Reading antibody mutations against a P-II family nitrogen regulator

The starting design is an antibody Fv that sits on a largely helical patch of its target, a P-II family nitrogen regulator from Clostridia. Every structure and outcome here is a computed view of the interface, not a laboratory finding.

Target sequence: MQVFVFVLNRTEYLEPLMQQFSDHGLKGATVLDSRGMARILVNADDMPMFSGLRALLEPERKSSKTIFCVMEDEQVRIARDIVNHVTGGLDHPDSGIMFAMPVTFVEGLVKRS

Starting design: VH: QVQLQESGPGLVKPSETLSLTCTVSGFSISGAYWHWVRQAPGKGLEWLGVITNNGRTKYNTPFTSRLTISVDTSKNQFSLKLSSVTAADTAVYYCARSYLSAFDHWGQGTLVTVSS VL: EIVLTQSPDFQSVTPKEKVTITCRASQSVGTLLHWYQQKPDQSPKLLIKHGDELESGIPSRFSGSGSGTDFTLTINSLEAEDAATYYCQQTLVTPSTFGQGTKLEIK

Predicted complex (target, then binder):
Amino acid sequence: MQVFVFVLNRTEYLEPLMQQFSDHGLKGATVLDSRGMARILVNADDMPMFSGLRALLEPERKSSKTIFCVMEDEQVRIARDIVNHVTGGLDHPDSGIMFAMPVTFVEGLVKRS
Amino acid sequence: QVQLQESGPGLVKPSETLSLTCTVSGFSISGAYWHWVRQAPGKGLEWLGVITNNGRTKYNTPFTSRLTISVDTSKNQFSLKLSSVTAADTAVYYCARSYLSAFDHWGQGTLVTVSS
Amino acid sequence: EIVLTQSPDFQSVTPKEKVTITCRASQSVGTLLHWYQQKPDQSPKLLIKHGDELESGIPSRFSGSGSGTDFTLTINSLEAEDAATYYCQQTLVTPSTFGQGTKLEIK
């Protein structure tokens, strides 16, 4: 078992991404509102030198979504393929980051049968 | 262990509705995704659509107006209805289970002939 | 719609030889490509899933490789029972699609 994590900066992809996860049997994804450090620093209205930078970034980068889902090891490959398909890849600036980590124990999962 | 079996009429008249049922044994239908695939005589495989355990469906584009896939969890069955059939719908029809995207179990197939 | 093109369409092969069948996708399918064997008057049988994973119960002479657009099914030492039609299938993009098939016959 692993936890798959994707920090999604282009939030217009959220609905298509969740639909694709569902289509491929990836259930139980949790979506959190999140902000990266750079966005927090730009949104801080406490220094005059940040006001110009804030105007450059403000409309398009208010928040991100962090998605995580506990899944079987074989499902992580499917999740990666889906993210790359939906987003066109994460090699563009401000696309986001995905990773997975082993989980030492899991409780609260409903068994499929 | 897991077995799928198609059932339904082998002969359907043009313009009528083709109706098939897939009976699943050895596995709960609510645990996987269920597909219909067909193969015209001497031709390749054509994916028709999928139904999830909660009734959500997706259909191949040419069939969206005349294909209905449904599930009956109490009977552990899922079904195909294809309306307004023509001779072009003559094929062997397979039901299949997908797990982690791969179609790992298939029914034996049933030939449906559309003939006037 | 993603088109899968298999090569060759047909091959006549001597037993114990190595056989290679290719599948090329019109756009990337990641690793969500699967291989099936279909013998006459039988349903398809899953051989390889996710490009390179051998299905349980399938002989180890079958193997798969590739990702993205170019995939290969290999039979390392062909046996007479391997005479069949082989199909690739992609499942990343709806609608799911199959290749046109590769028919293998034994000489």

Numbering is sequential along each chain, and binder residues are marked VH or VL. VH Y33, R56 and K58 meet the target around S22 and D23, where a helix runs into a loop. VH L100 and VL L32 rest on target I78 in another helix, while VL D52 and E53 form salt bridges with target R77. This design is the first running best, and each mutant is built on the running best of the moment.

VL L92D likely makes the design a far looser binder. In CDR-L3, the leucine lies against target D81, I82 and H85, but with aspartate the antibody has no reliable predicted placement. The mutation probably gives up nonpolar contact while bringing a negative charge toward target D81. Leucine stays.

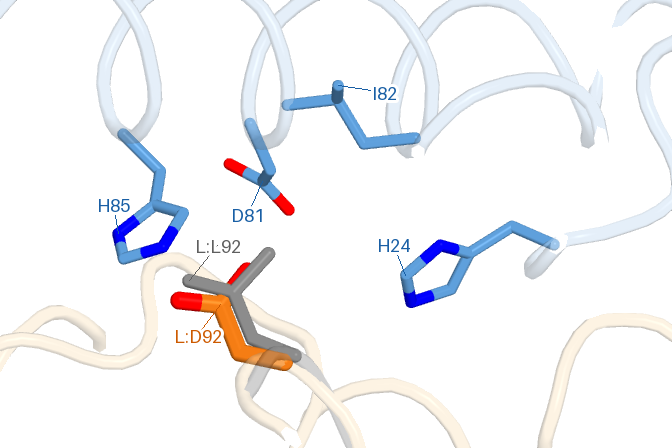
VL L92D overlaid on the earlier pose, with the old side chain gray, the new one orange, and target H24, D81, I82 and H85 blue. Each close-up shows one of several predicted models, with close polar atoms joined by dashes; the text follows the consensus of the predictions, so the two can differ.

Adding VH R56S should leave binding about the same. The CDR-H2 arginine hydrogen-bonds to target S22, whereas the much shorter serine finds no lasting partner. That bond seems to be worth little, perhaps because water can replace it. The mutation is not carried forward.

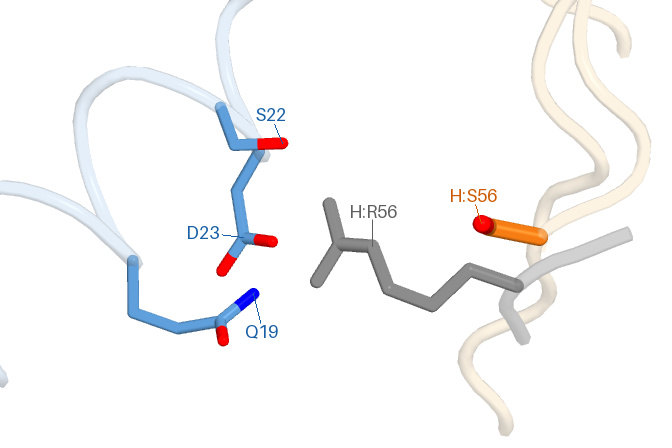
VH R56S with target Q19, S22 and D23.

Were the binder to take on VH S101M, the predicted result would be improved binding. Serine at this CDR-H3 position only grazes target H24, while methionine settles against it. The longer, flexible side chain plausibly fills space beside the histidine ring. This mutant becomes the running best.

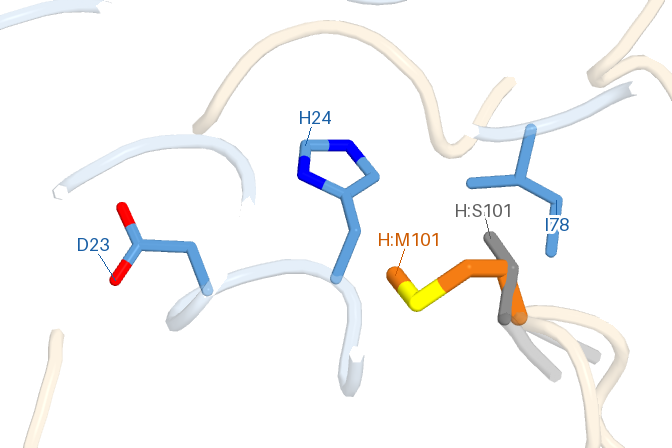
VH S101M with target D23, H24 and I78.

With VH M101P, predicted binding is sharply down against the running best. Methionine's contact with target H24 gives way to a complex whose arrangement is uncertain. Proline lacks methionine's reach and restricts the backbone, so it may also distort CDR-H3. Methionine is kept.

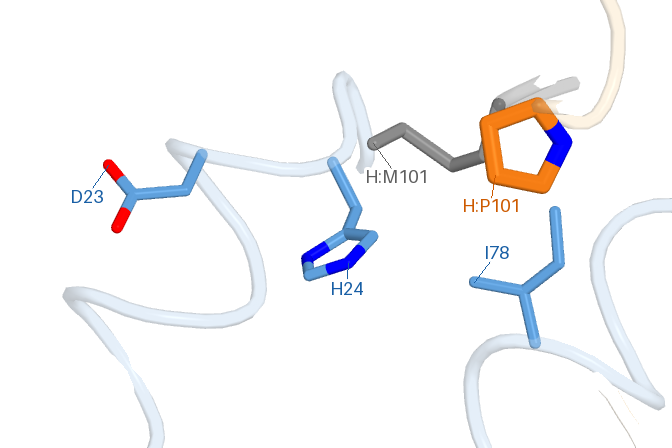
VH M101P with target D23, H24 and I78.

VL L32N is expected to make a much looser binder. The CDR-L1 leucine leans on target I78, and the asparagine mutant cannot be positioned with confidence. The two side chains are similar in size, which points to polarity as the problem: an amide is a poor partner for isoleucine. The mutation is dropped.

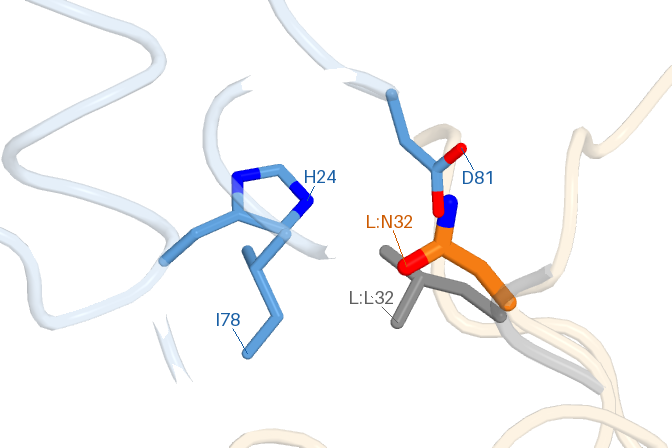
VL L32N overlaid on the earlier pose, with target H24, I78 and D81.

Introducing VH M101F should make binding far weaker. Methionine fits against target H24, but phenylalanine leaves no dependable picture of the interface. Both are hydrophobic, so shape is the likelier cause, with a rigid ring unable to bend into the space that methionine uses. The running best stands.

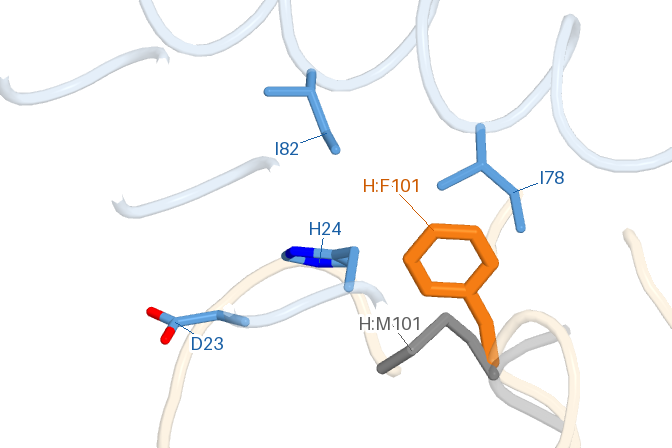
VH M101F overlaid on the earlier pose, with target D23, H24, I78 and I82.

Were the binder to carry VH S28M, predicted binding would hardly change. This CDR-H1 serine just brushes target K111, and methionine makes no consistent contact. At the edge of the interface, a larger nonpolar group apparently has nothing to settle on. Serine remains.

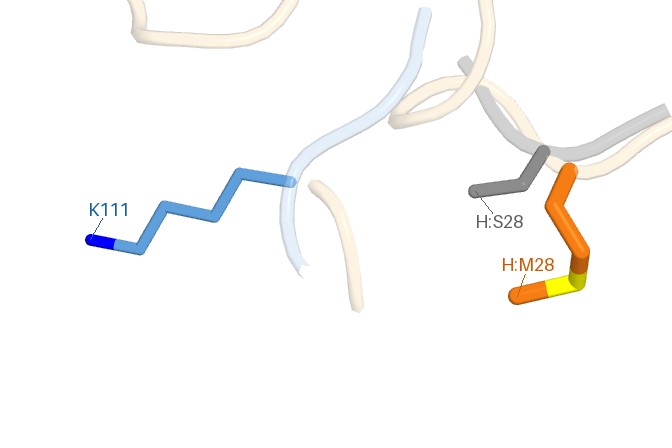
VH S28M with target K111.

For VH K58N, computed binding is roughly flat against the running best. The CDR-H2 lysine forms a salt bridge with target D23, and asparagine replaces it with a hydrogen bond to the same residue. A neutral polar partner seems to serve about as well as a charged one here. With no clear gain, lysine stays.

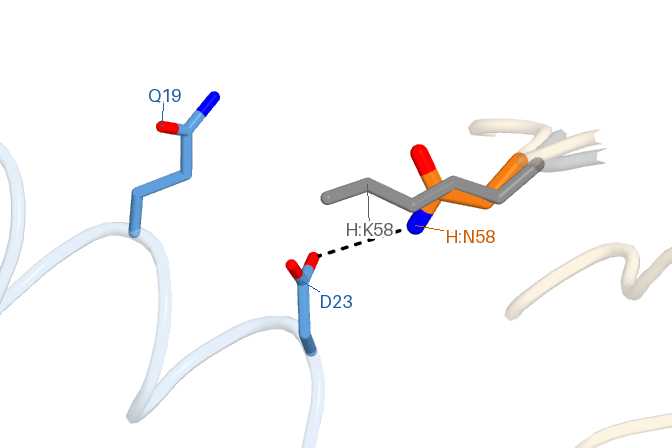
VH K58N with target Q19 and D23.

VH T52F likely makes a tighter binder than the running best. Threonine at this CDR-H2 position has no stable contact with the target, whereas phenylalanine reaches target D23. Even a charged residue offers carbon atoms to lie against, and the added surface contact may explain the gain. The mutation joins VH S101M in the running best.

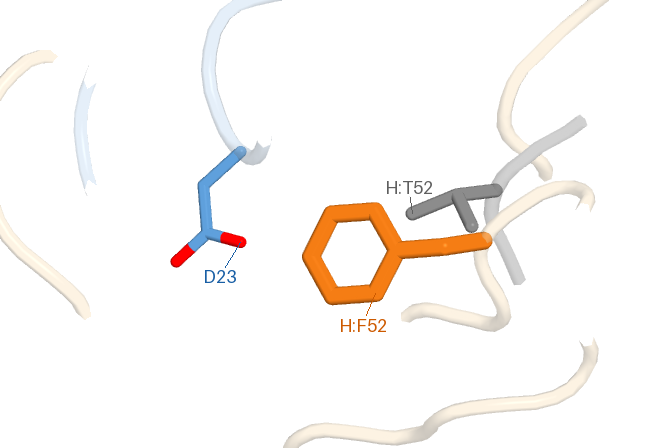
VH T52F with target D23.

Adding VL L92H is expected to weaken binding greatly. In the running best, the leucine touches target D81 and H85 and makes a backbone hydrogen bond to target H24. Histidine yields no trustworthy bound arrangement. Since aspartate also fares badly, the position appears to need leucine's shape or nonpolar character, beyond simply avoiding a negative charge. Leucine is retained.

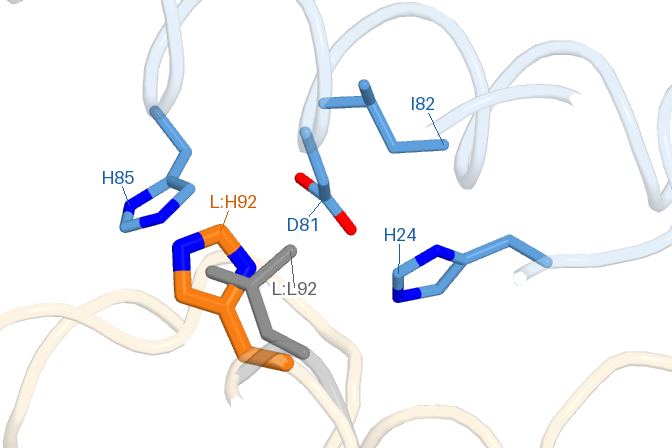
VL L92H overlaid on the earlier pose, with target H24, D81, I82 and H85.

If the binder took on VL T91Y, the predicted result would be a large loss of binding. Threonine and tyrosine both make a backbone hydrogen bond from CDR-L3 to target H24, so the local contacts do not explain it. Elsewhere, a hydrogen bond that the running best makes between VH N53 and target K27 disappears. The bulky ring may shift how the Fv sits. Threonine stays.

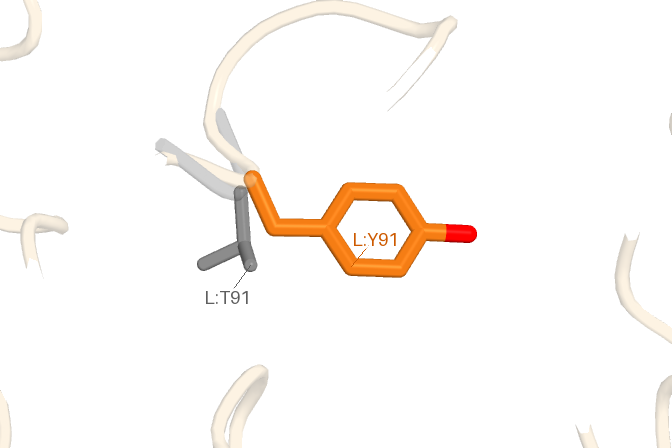
VL T91Y, with no target residue close enough to be drawn.

With VH M101L, modelled binding is down against the running best. Leucine keeps methionine's contact with target H24 and also touches target I78, so contacts alone do not account for the drop. Its branched side chain may fit less comfortably than an unbranched one. Touching more residues need not mean fitting better, and methionine is kept.

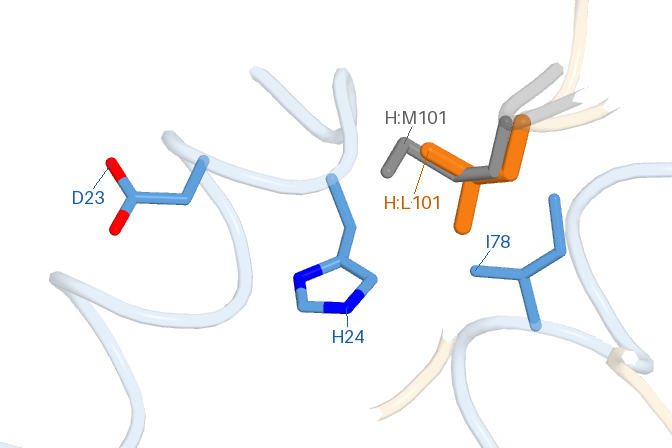
VH M101L with target D23, H24 and I78.

VH M101F, now in a design that carries VH T52F, likely makes a far looser binder. Methionine still rests on target H24, and the phenylalanine mutant again has no convincing placement. The added CDR-H2 contact does not appear to offset a poorly fitting ring in CDR-H3. The running best is unchanged.

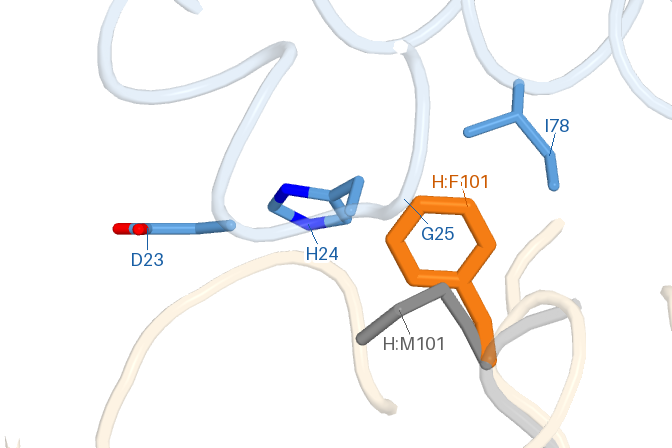
VH M101F overlaid on the earlier pose, with target D23, H24, G25 and I78.

Introducing VH L100E should make binding much weaker. The CDR-H3 leucine nestles among target E74, Q75 and I78, whereas glutamate puts a negative charge close to that of target E74. The hydrogen bond from VH N53 to target K27 is also lost. Repulsion and the loss of nonpolar contact probably both contribute, and the mutation is set aside.

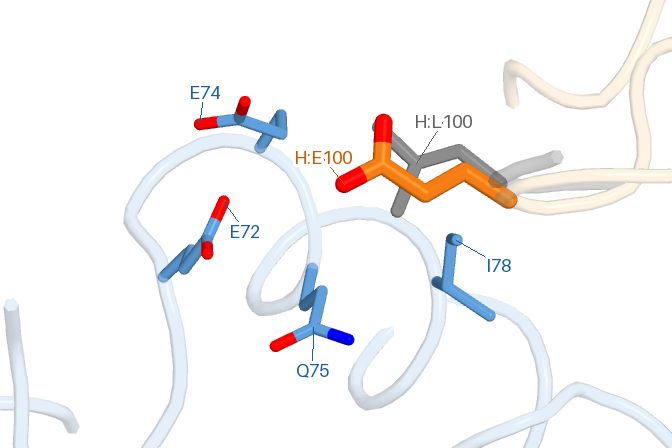
VH L100E with target E72, E74, Q75 and I78.

Were the binder to acquire VL T31K, a steep loss of binding would be expected. The CDR-L1 threonine touches target R77 and hydrogen-bonds to target D81 through both backbone and side chain. With lysine, the position of the antibody becomes uncertain. Although its charge complements target D81, lysine may be too long for that close geometry and may be repelled by target R77. Threonine remains.

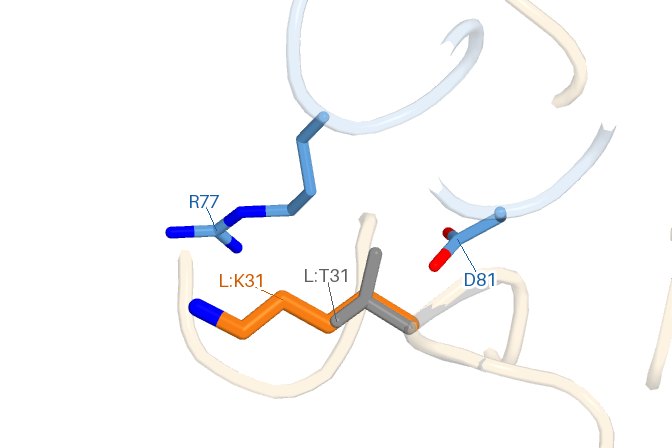
VL T31K overlaid on the earlier pose, with target R77 and D81.

With VH N53D, predicted binding is up against the running best. In CDR-H2, asparagine's hydrogen bond to target K27 becomes a salt bridge. Aspartate adds a complementary charge with almost no change in shape, which probably explains the benefit. Contacts also appear elsewhere: VH F27 meets target S113, VH Y33 hydrogen-bonds to target K27, and VH L100 reaches target G25. The mutation is carried forward.

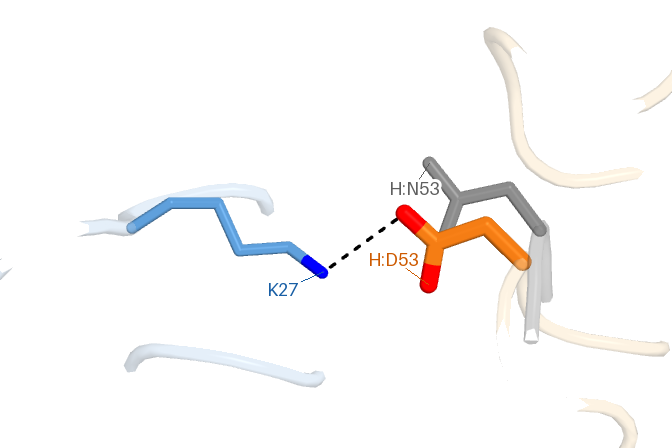
VH N53D with target K27.

The best design overall combines VH S101M, VH T52F and VH N53D. It is predicted to bind far better than the starting design, and its interface is modelled with confidence.

Final design: VH: QVQLQESGPGLVKPSETLSLTCTVSGFSISGAYWHWVRQAPGKGLEWLGVIFDNGRTKYNTPFTSRLTISVDTSKNQFSLKLSSVTAADTAVYYCARSYLMAFDHWGQGTLVTVSS VL: EIVLTQSPDFQSVTPKEKVTITCRASQSVGTLLHWYQQKPDQSPKLLIKHGDELESGIPSRFSGSGSGTDFTLTINSLEAEDAATYYCQQTLVTPSTFGQGTKLEIK

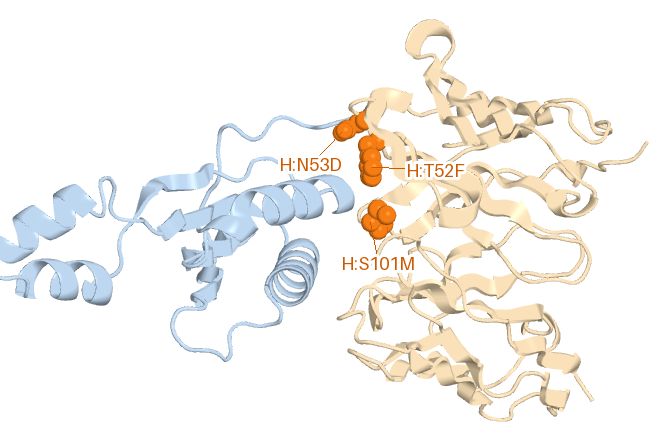
The whole final complex, with the target pale blue, the binder pale orange and the side chains that differ from the start as orange spheres.

Against this target, the predictions favor well-fitted nonpolar side chains at the center of the interface. That means leucines at VH 100 and VL 32 against target I78, leucine at VL 92 against target D81 and H85, and a flexible methionine at VH 101 against target H24. Aromatic rings at VH 33 and VH 52 cover target D23.

Around these, the predictions favor matched polar partners: aspartate at VH 53 for target K27, and a short, hydrogen-bonding threonine at VL 31 for target D81. VL D52 and E53 pair with target R77, although they, like VH Y33, are untested by mutation, and VL E53 also lies near the like charge of target E74. VH R56 and K58 both end up in salt bridges with target D23, yet each tolerates a neutral replacement in an earlier design. A larger side chain at VH 28 brings no evident gain.

The changes to avoid, by these predictions, are polar or charged replacements for the three leucines, especially acids near target E74 or D81, along with lysine at VL 31, tyrosine at VL 91, and proline, phenylalanine or, less severely, leucine at VH 101.